Substitutions in a nanobody against a Cro/Cl family transcriptional regulator

The starting design is a nanobody modelled against helices and adjoining loops of a Cro/Cl family transcriptional regulator from Agarivorans sp. B2Z047.

Target sequence: MGGRIVTIKENPLLALKQAVELLGGQHGAARALETRQGSVWHWINTQKRVPANLAIKLEKATDGKVTRHQLRPDLYPSEEVS

Starting design: QVQLQESGGGLVQPGGSLRLSCAASGRSISNDHASWFRQAPGKEREFVAVATGRSGQTFYADSVQGRFTVSRDDAKNTVYLQMNSLKPEDTAVYYCAIKDLNPSGELKAYWGQGTQVTVSS

Numbering is sequential along each chain and follows no antibody scheme. The binder's CDR1 and CDR3 gather around target Leu22 and Lys65, with CDR3 also reaching Gln18 and Glu21. CDR2 meets target Asp63 and Ala32, while the framework covers Gly24, Gly28 and Arg31.

Nothing here is measured in a laboratory: both the structures and the effects are computed. Each candidate is made from the running best, and its substitutions carry forward only if it takes that place.

1. What do K99Y and L101Q do together in CDR3? Predicted affinity falls sharply. Binder Lys99 had formed a salt bridge and a hydrogen bond with target Glu21, while Leu101 lay against target Gln18, Leu22 and Lys65. The candidate has no reliable placement, and losing either the charge or the hydrophobic side chain could be responsible.

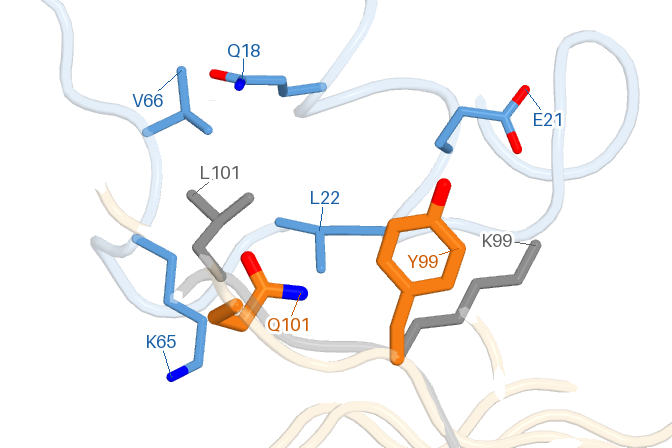
K99Y and L101Q overlaid on the earlier pose, with old side chains gray, new ones orange and target Gln18, Glu21, Leu22 and Lys65 blue. Here and below, any dashes link polar atoms that lie close in one sampled model; the description keeps to bonds found in a majority of the models.

2. How does S55E in CDR2 fare alongside S104A in CDR3? Predicted affinity rises, and this becomes the running best. Binder Ser55 gives up its hydrogen bonds to target Asp63, Ser104 had only grazed target Thr7, and neither replacement makes a lasting contact. Framework hydrogen bonds to target Arg31 also disappear, so the contacts do not explain the gain.

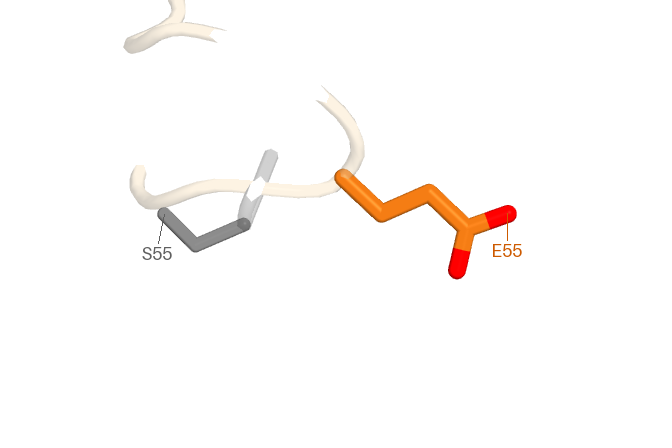
S55E, with the old binder overlaid on the new pose and no target residue near enough to draw.

3. What follows from F59G in CDR2 with L101I? The pair is predicted to be strongly deleterious. Binder Phe59 had covered target Leu23, Arg31 and Ala32, which glycine has no side chain to do. Isoleucine keeps position 101 hydrophobic but changes its shape beside target Leu22, so either substitution may contribute.

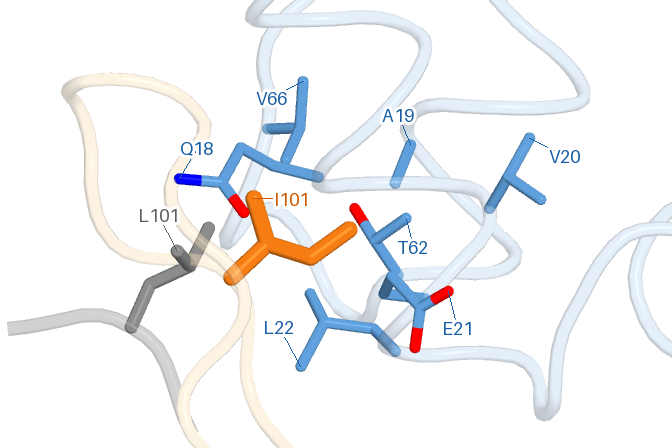
L101I on the earlier pose, near target Gln18, Glu21 and Leu22.

4. What about F59N alone? Predicted affinity decreases steeply, and no dependable pose emerges. Small, polar asparagine probably cannot replace the aromatic ring against target Leu23, Ala32 and the long side chain of Arg31.

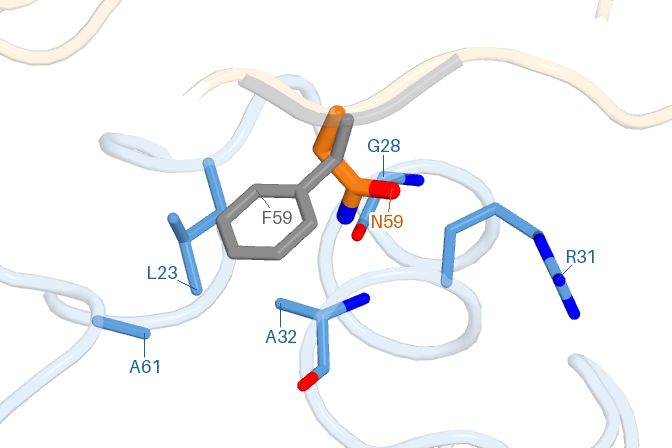
F59N on the earlier pose, near target Leu23, Arg31 and Ala32.

5. Does D100Q in CDR3 change anything? It brings a large fall in predicted affinity. Binder Asp100 had formed a salt bridge with target Lys65. Glutamine is longer and uncharged, which suggests that the charge pair helps hold the loop in place.

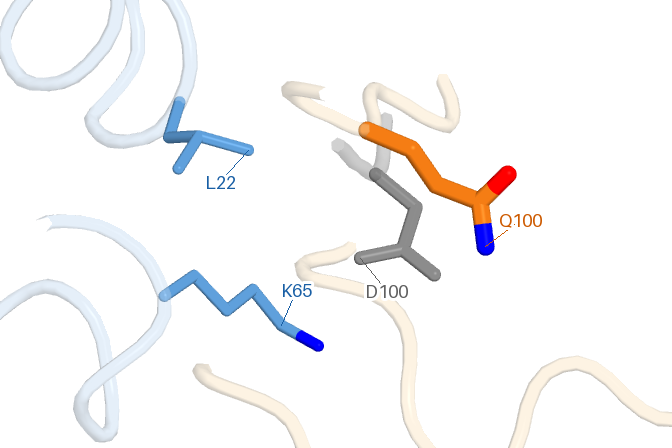
D100Q on the earlier pose, beside target Leu22 and Lys65.

6. How does H33N in CDR1 combine with V50F and F59I in CDR2? Predicted affinity falls a long way. Binder His33 had touched target Leu22, Thr62 and Lys65 and hydrogen-bonded to the Ala61 backbone, while binder Val50 and Phe59 both met target Leu23. All of this packing is reshaped at once, so no single substitution can be blamed.

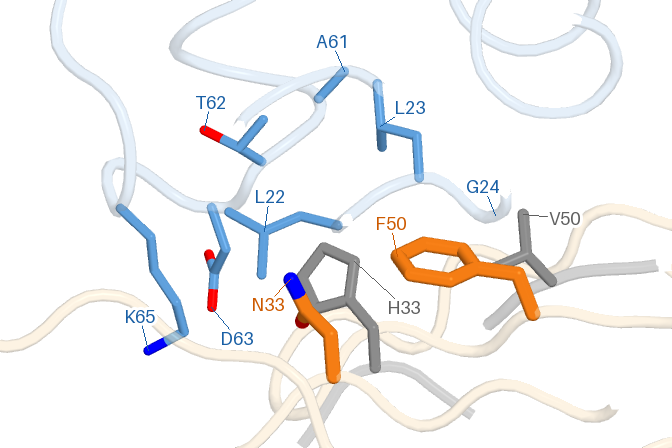
H33N and V50F, with target Leu22, Leu23, Thr62 and Lys65.

7. What does V50W do by itself? It is predicted to be highly deleterious. The binder's compact valine had rested on target Leu23, and the candidate cannot be placed with confidence. Tryptophan is also hydrophobic, but is probably too bulky for this space.

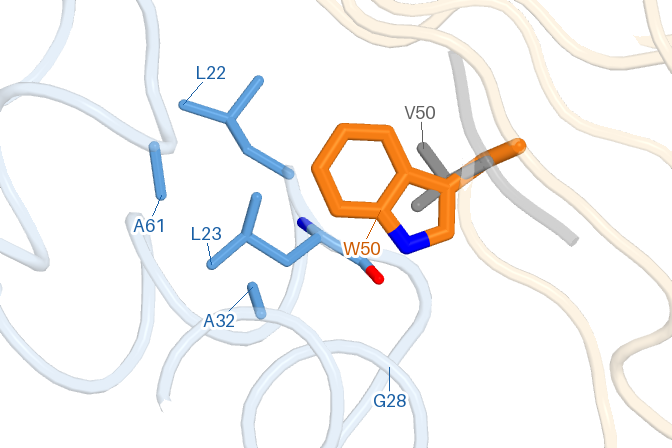
V50W, with target Leu22, Leu23 and Ala32.

8. Where do T52I in CDR2 and K99R lead? Predicted affinity decreases greatly. Binder Thr52 had only brushed target Leu23 and Ala61, whereas Lys99 bonded to target Glu21 and leaned on Leu22. Arginine keeps the charge, so its broader tip may fit poorly, or the trouble may lie with the isoleucine.

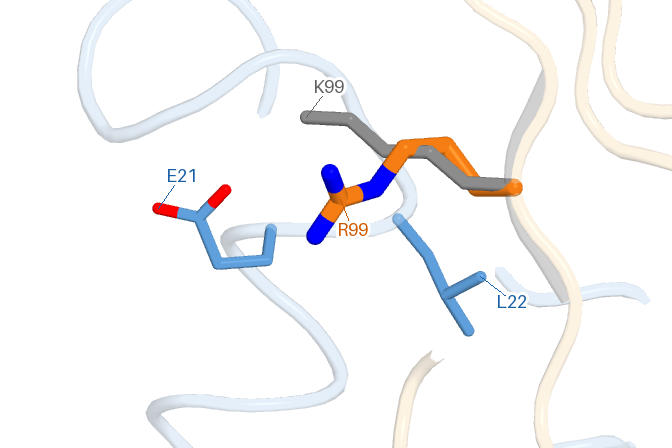
K99R on the earlier pose, beside target Glu21 and Leu22.

9. What happens with V50M and G53N, both in CDR2? The result is a steep fall in predicted affinity. Binder Val50 had sat against target Leu23, with Gly53 at the edge of target Asp63. Methionine might crowd the first site or asparagine disturb the loop, but there is no trustworthy pose to decide between them.

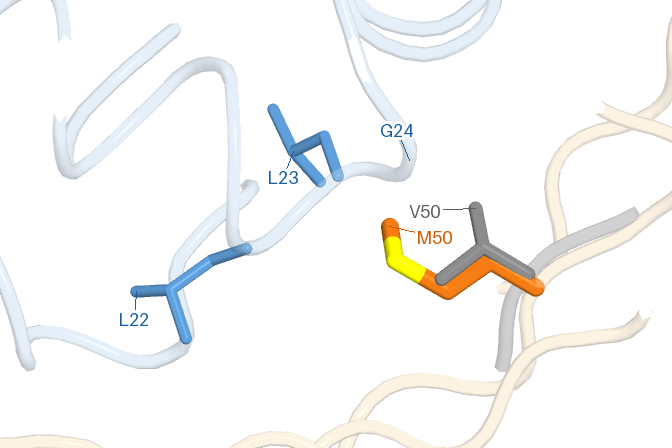
V50M on the earlier pose, near target Leu22, Leu23 and Gly24.

10. How does a candidate with V50T, F59Y and G105L compare? Its predicted affinity falls far below that of the running best, and it sits differently. Binder positions 50 and 59 leave the patch around target Leu23: Thr50 hydrogen-bonds to the backbone of target Leu75, and Tyr59 meets target Ala52, Leu75 and Tyr76. In CDR3, position 105 loses its backbone hydrogen bond to target Gln18. The new contacts apparently do not make up for the old.

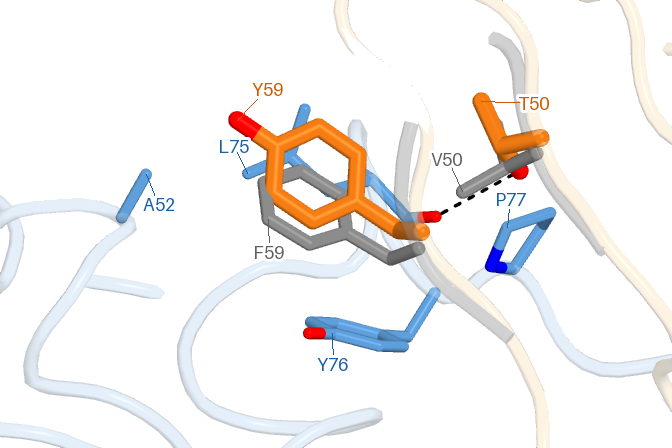
F59Y and V50T, with the old binder overlaid on the new pose, near target Ala52, Leu75 and Tyr76.

11. What does G53P do in CDR2? Predicted affinity increases greatly, making this the running best. Binder Pro53 rests against target Asp63, which glycine had scarcely reached, although binder His33 loses contact with target Lys65. Proline restricts the backbone, so it may steady the loop as well as add packing.

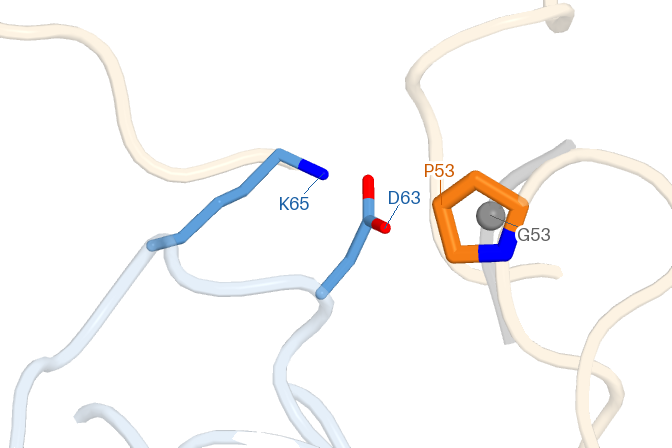
G53P, with target Asp63 and Lys65.

12. How does the design respond to L101G? Predicted affinity falls heavily. Binder Leu101 had spanned target Gln18, Leu22 and Lys65. Glycine probably leaves a gap over this surface and loosens CDR3.

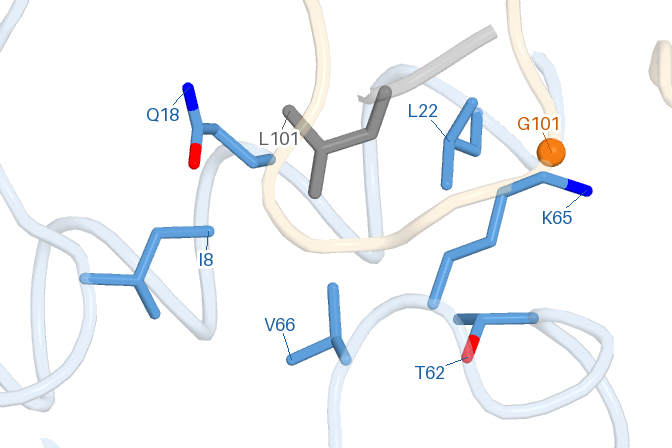
L101G on the earlier pose, near target Gln18, Leu22 and Lys65.

13. And L101Y with G105L? This pair is predicted to be severely deleterious. Tyrosine puts a larger ring where the binder's leucine met target Leu22, and Leu105 adds bulk where the binder's backbone bonded to target Gln18. Crowding at either site is plausible.

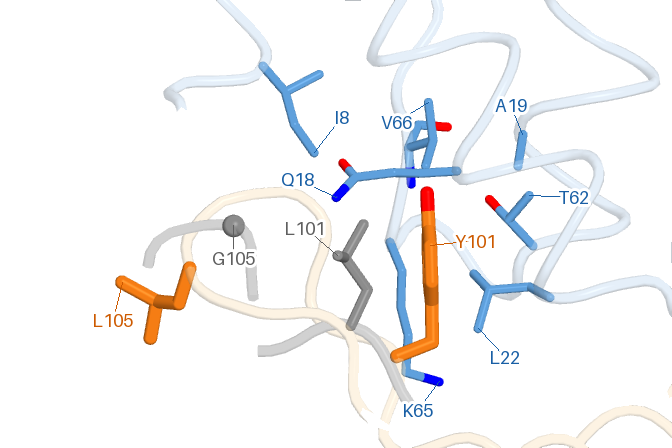
L101Y and G105L on the earlier pose, near target Gln18, Leu22 and Lys65.

14. What is the effect of L107R in CDR3? Predicted affinity decreases sharply, leaving no convincing pose. Binder Leu107 had lain against target Glu21 and Leu22. Arginine could in principle pair with the glutamate, but hydrophobic packing seems to matter more here.

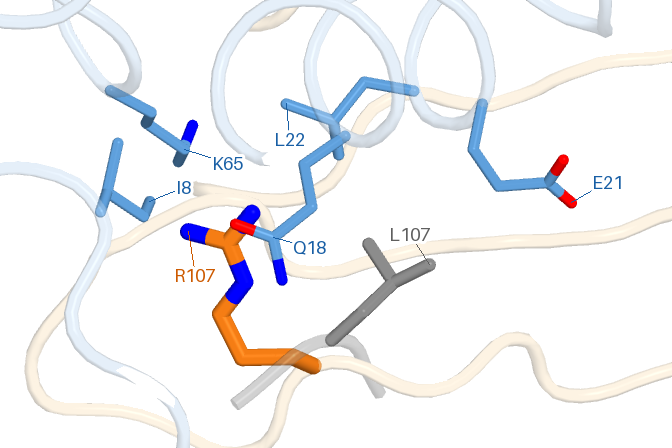
L107R on the earlier pose, near target Gln18, Glu21 and Leu22.

15. How do R54K and F59W fare in CDR2? A large decrease in predicted affinity follows. Binder Arg54 had formed a salt bridge with target Asp63, and Phe59 touched target Arg31, Ala32 and Ala61. Both substitutions keep their chemical class, suggesting that size or shape matters at one or both positions.

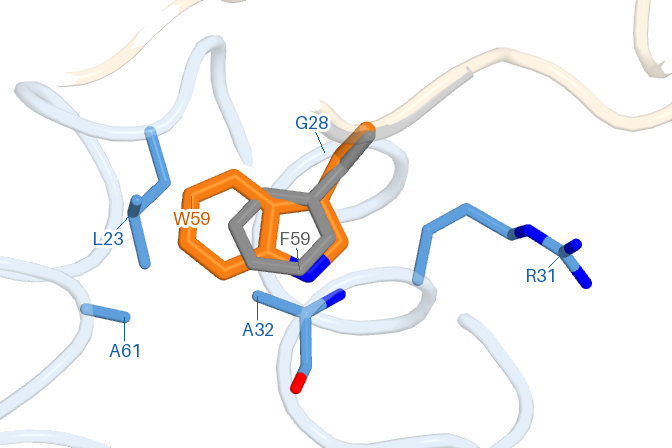
F59W on the earlier pose, near target Arg31, Ala32 and Ala61.

16. What comes of N31T and H33F in CDR1, together with E55S? The combination is predicted to be beneficial and becomes the running best. Binder Phe33 trades histidine's hydrogen bond to target Ala61 for added packing against Leu23 and Lys65. The restored Ser55 hydrogen-bonds to target Asp63, as do binder Thr52, Gln57 and the Arg54 backbone, replacing the Pro53 packing and Arg54 salt bridge. Target Lys65 loses its hydrogen bond to binder position 31 and its contact with binder Leu101. The broader packing, the polar network or both could explain the gain.

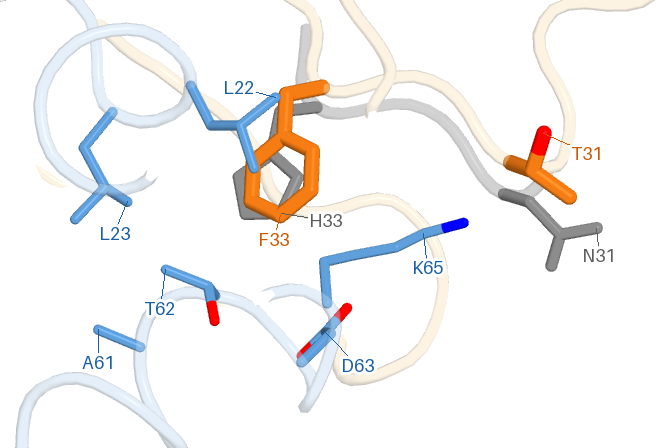
H33F and N31T, with target Leu22, Leu23, Thr62 and Lys65.

17. What do T31S and F33G do? Predicted affinity falls steeply. Binder Thr31 had only skimmed target Lys65, whereas Phe33 nestled among target Leu22, Leu23, Thr62 and Lys65. Loss of the ring is a plausible cause, though this candidate does not isolate it.

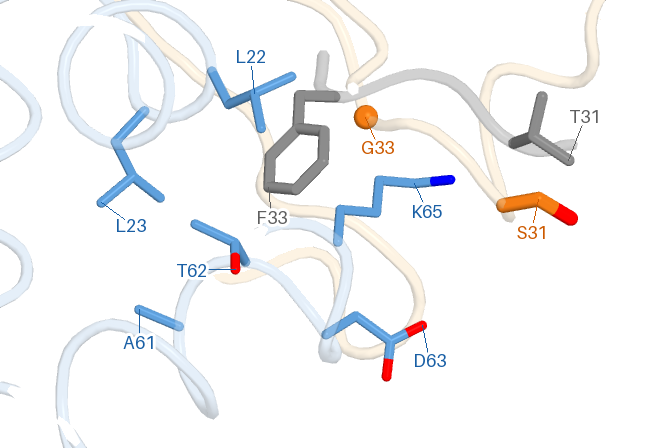
F33G and T31S, with target Leu22, Leu23, Thr62 and Lys65.

18. What about F33R alone? It is predicted to be strongly deleterious, and the candidate finds no reliable placement. A flexible, positive side chain probably suits neither the hydrophobic surface of target Leu22 and Leu23 nor the like charge of Lys65.

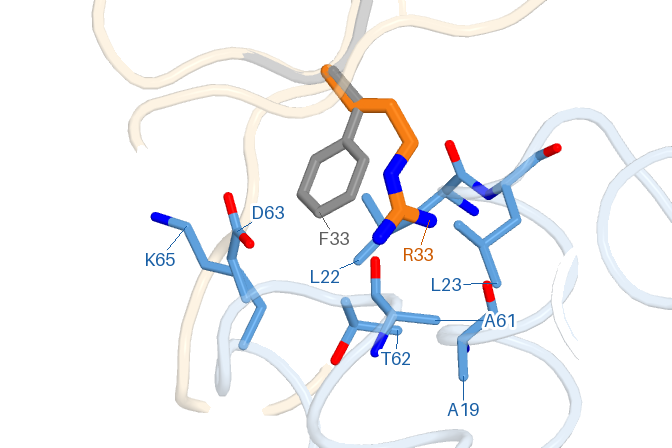
F33R on the earlier pose, near target Leu22, Leu23, Thr62 and Lys65.

The best design overall is candidate 16, with predicted affinity far above that of the start. It carries N31T, H33F, G53P and S104A, with position 55 back to serine.

Final design: QVQLQESGGGLVQPGGSLRLSCAASGRSISTDFASWFRQAPGKEREFVAVATPRSGQTFYADSVQGRFTVSRDDAKNTVYLQMNSLKPEDTAVYYCAIKDLNPAGELKAYWGQGTQVTVSS

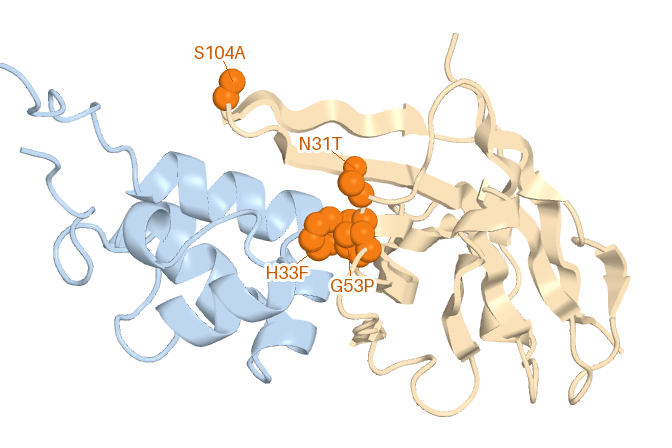
The final complex, with the target pale blue, the binder pale orange and side chains that differ from the start as orange spheres.

The predictions favor a close hydrophobic fit around target Leu22 and Leu23. On the binder, this means phenylalanine at 33 and 59, a compact valine at 50 and leucine at 101 and 107, with framework Phe37 and Phe47 covering neighboring target Gly24. Around this patch, binder Lys99, Asp100 and Asp62 complement the charges of target Glu21, Lys65 and Arg31, respectively, although only Asp100 is varied alone.

In CDR2, the predictions favor proline at 53, the only gain traced to a single substitution, and the best design surrounds target Asp63 with hydrogen bonds from binder Thr52, Arg54, Ser55 and Gln57. They disfavor great bulk at binder position 50, loss of the acid at 100, small replacements at 59 or 101, and arginine at 33 or 107.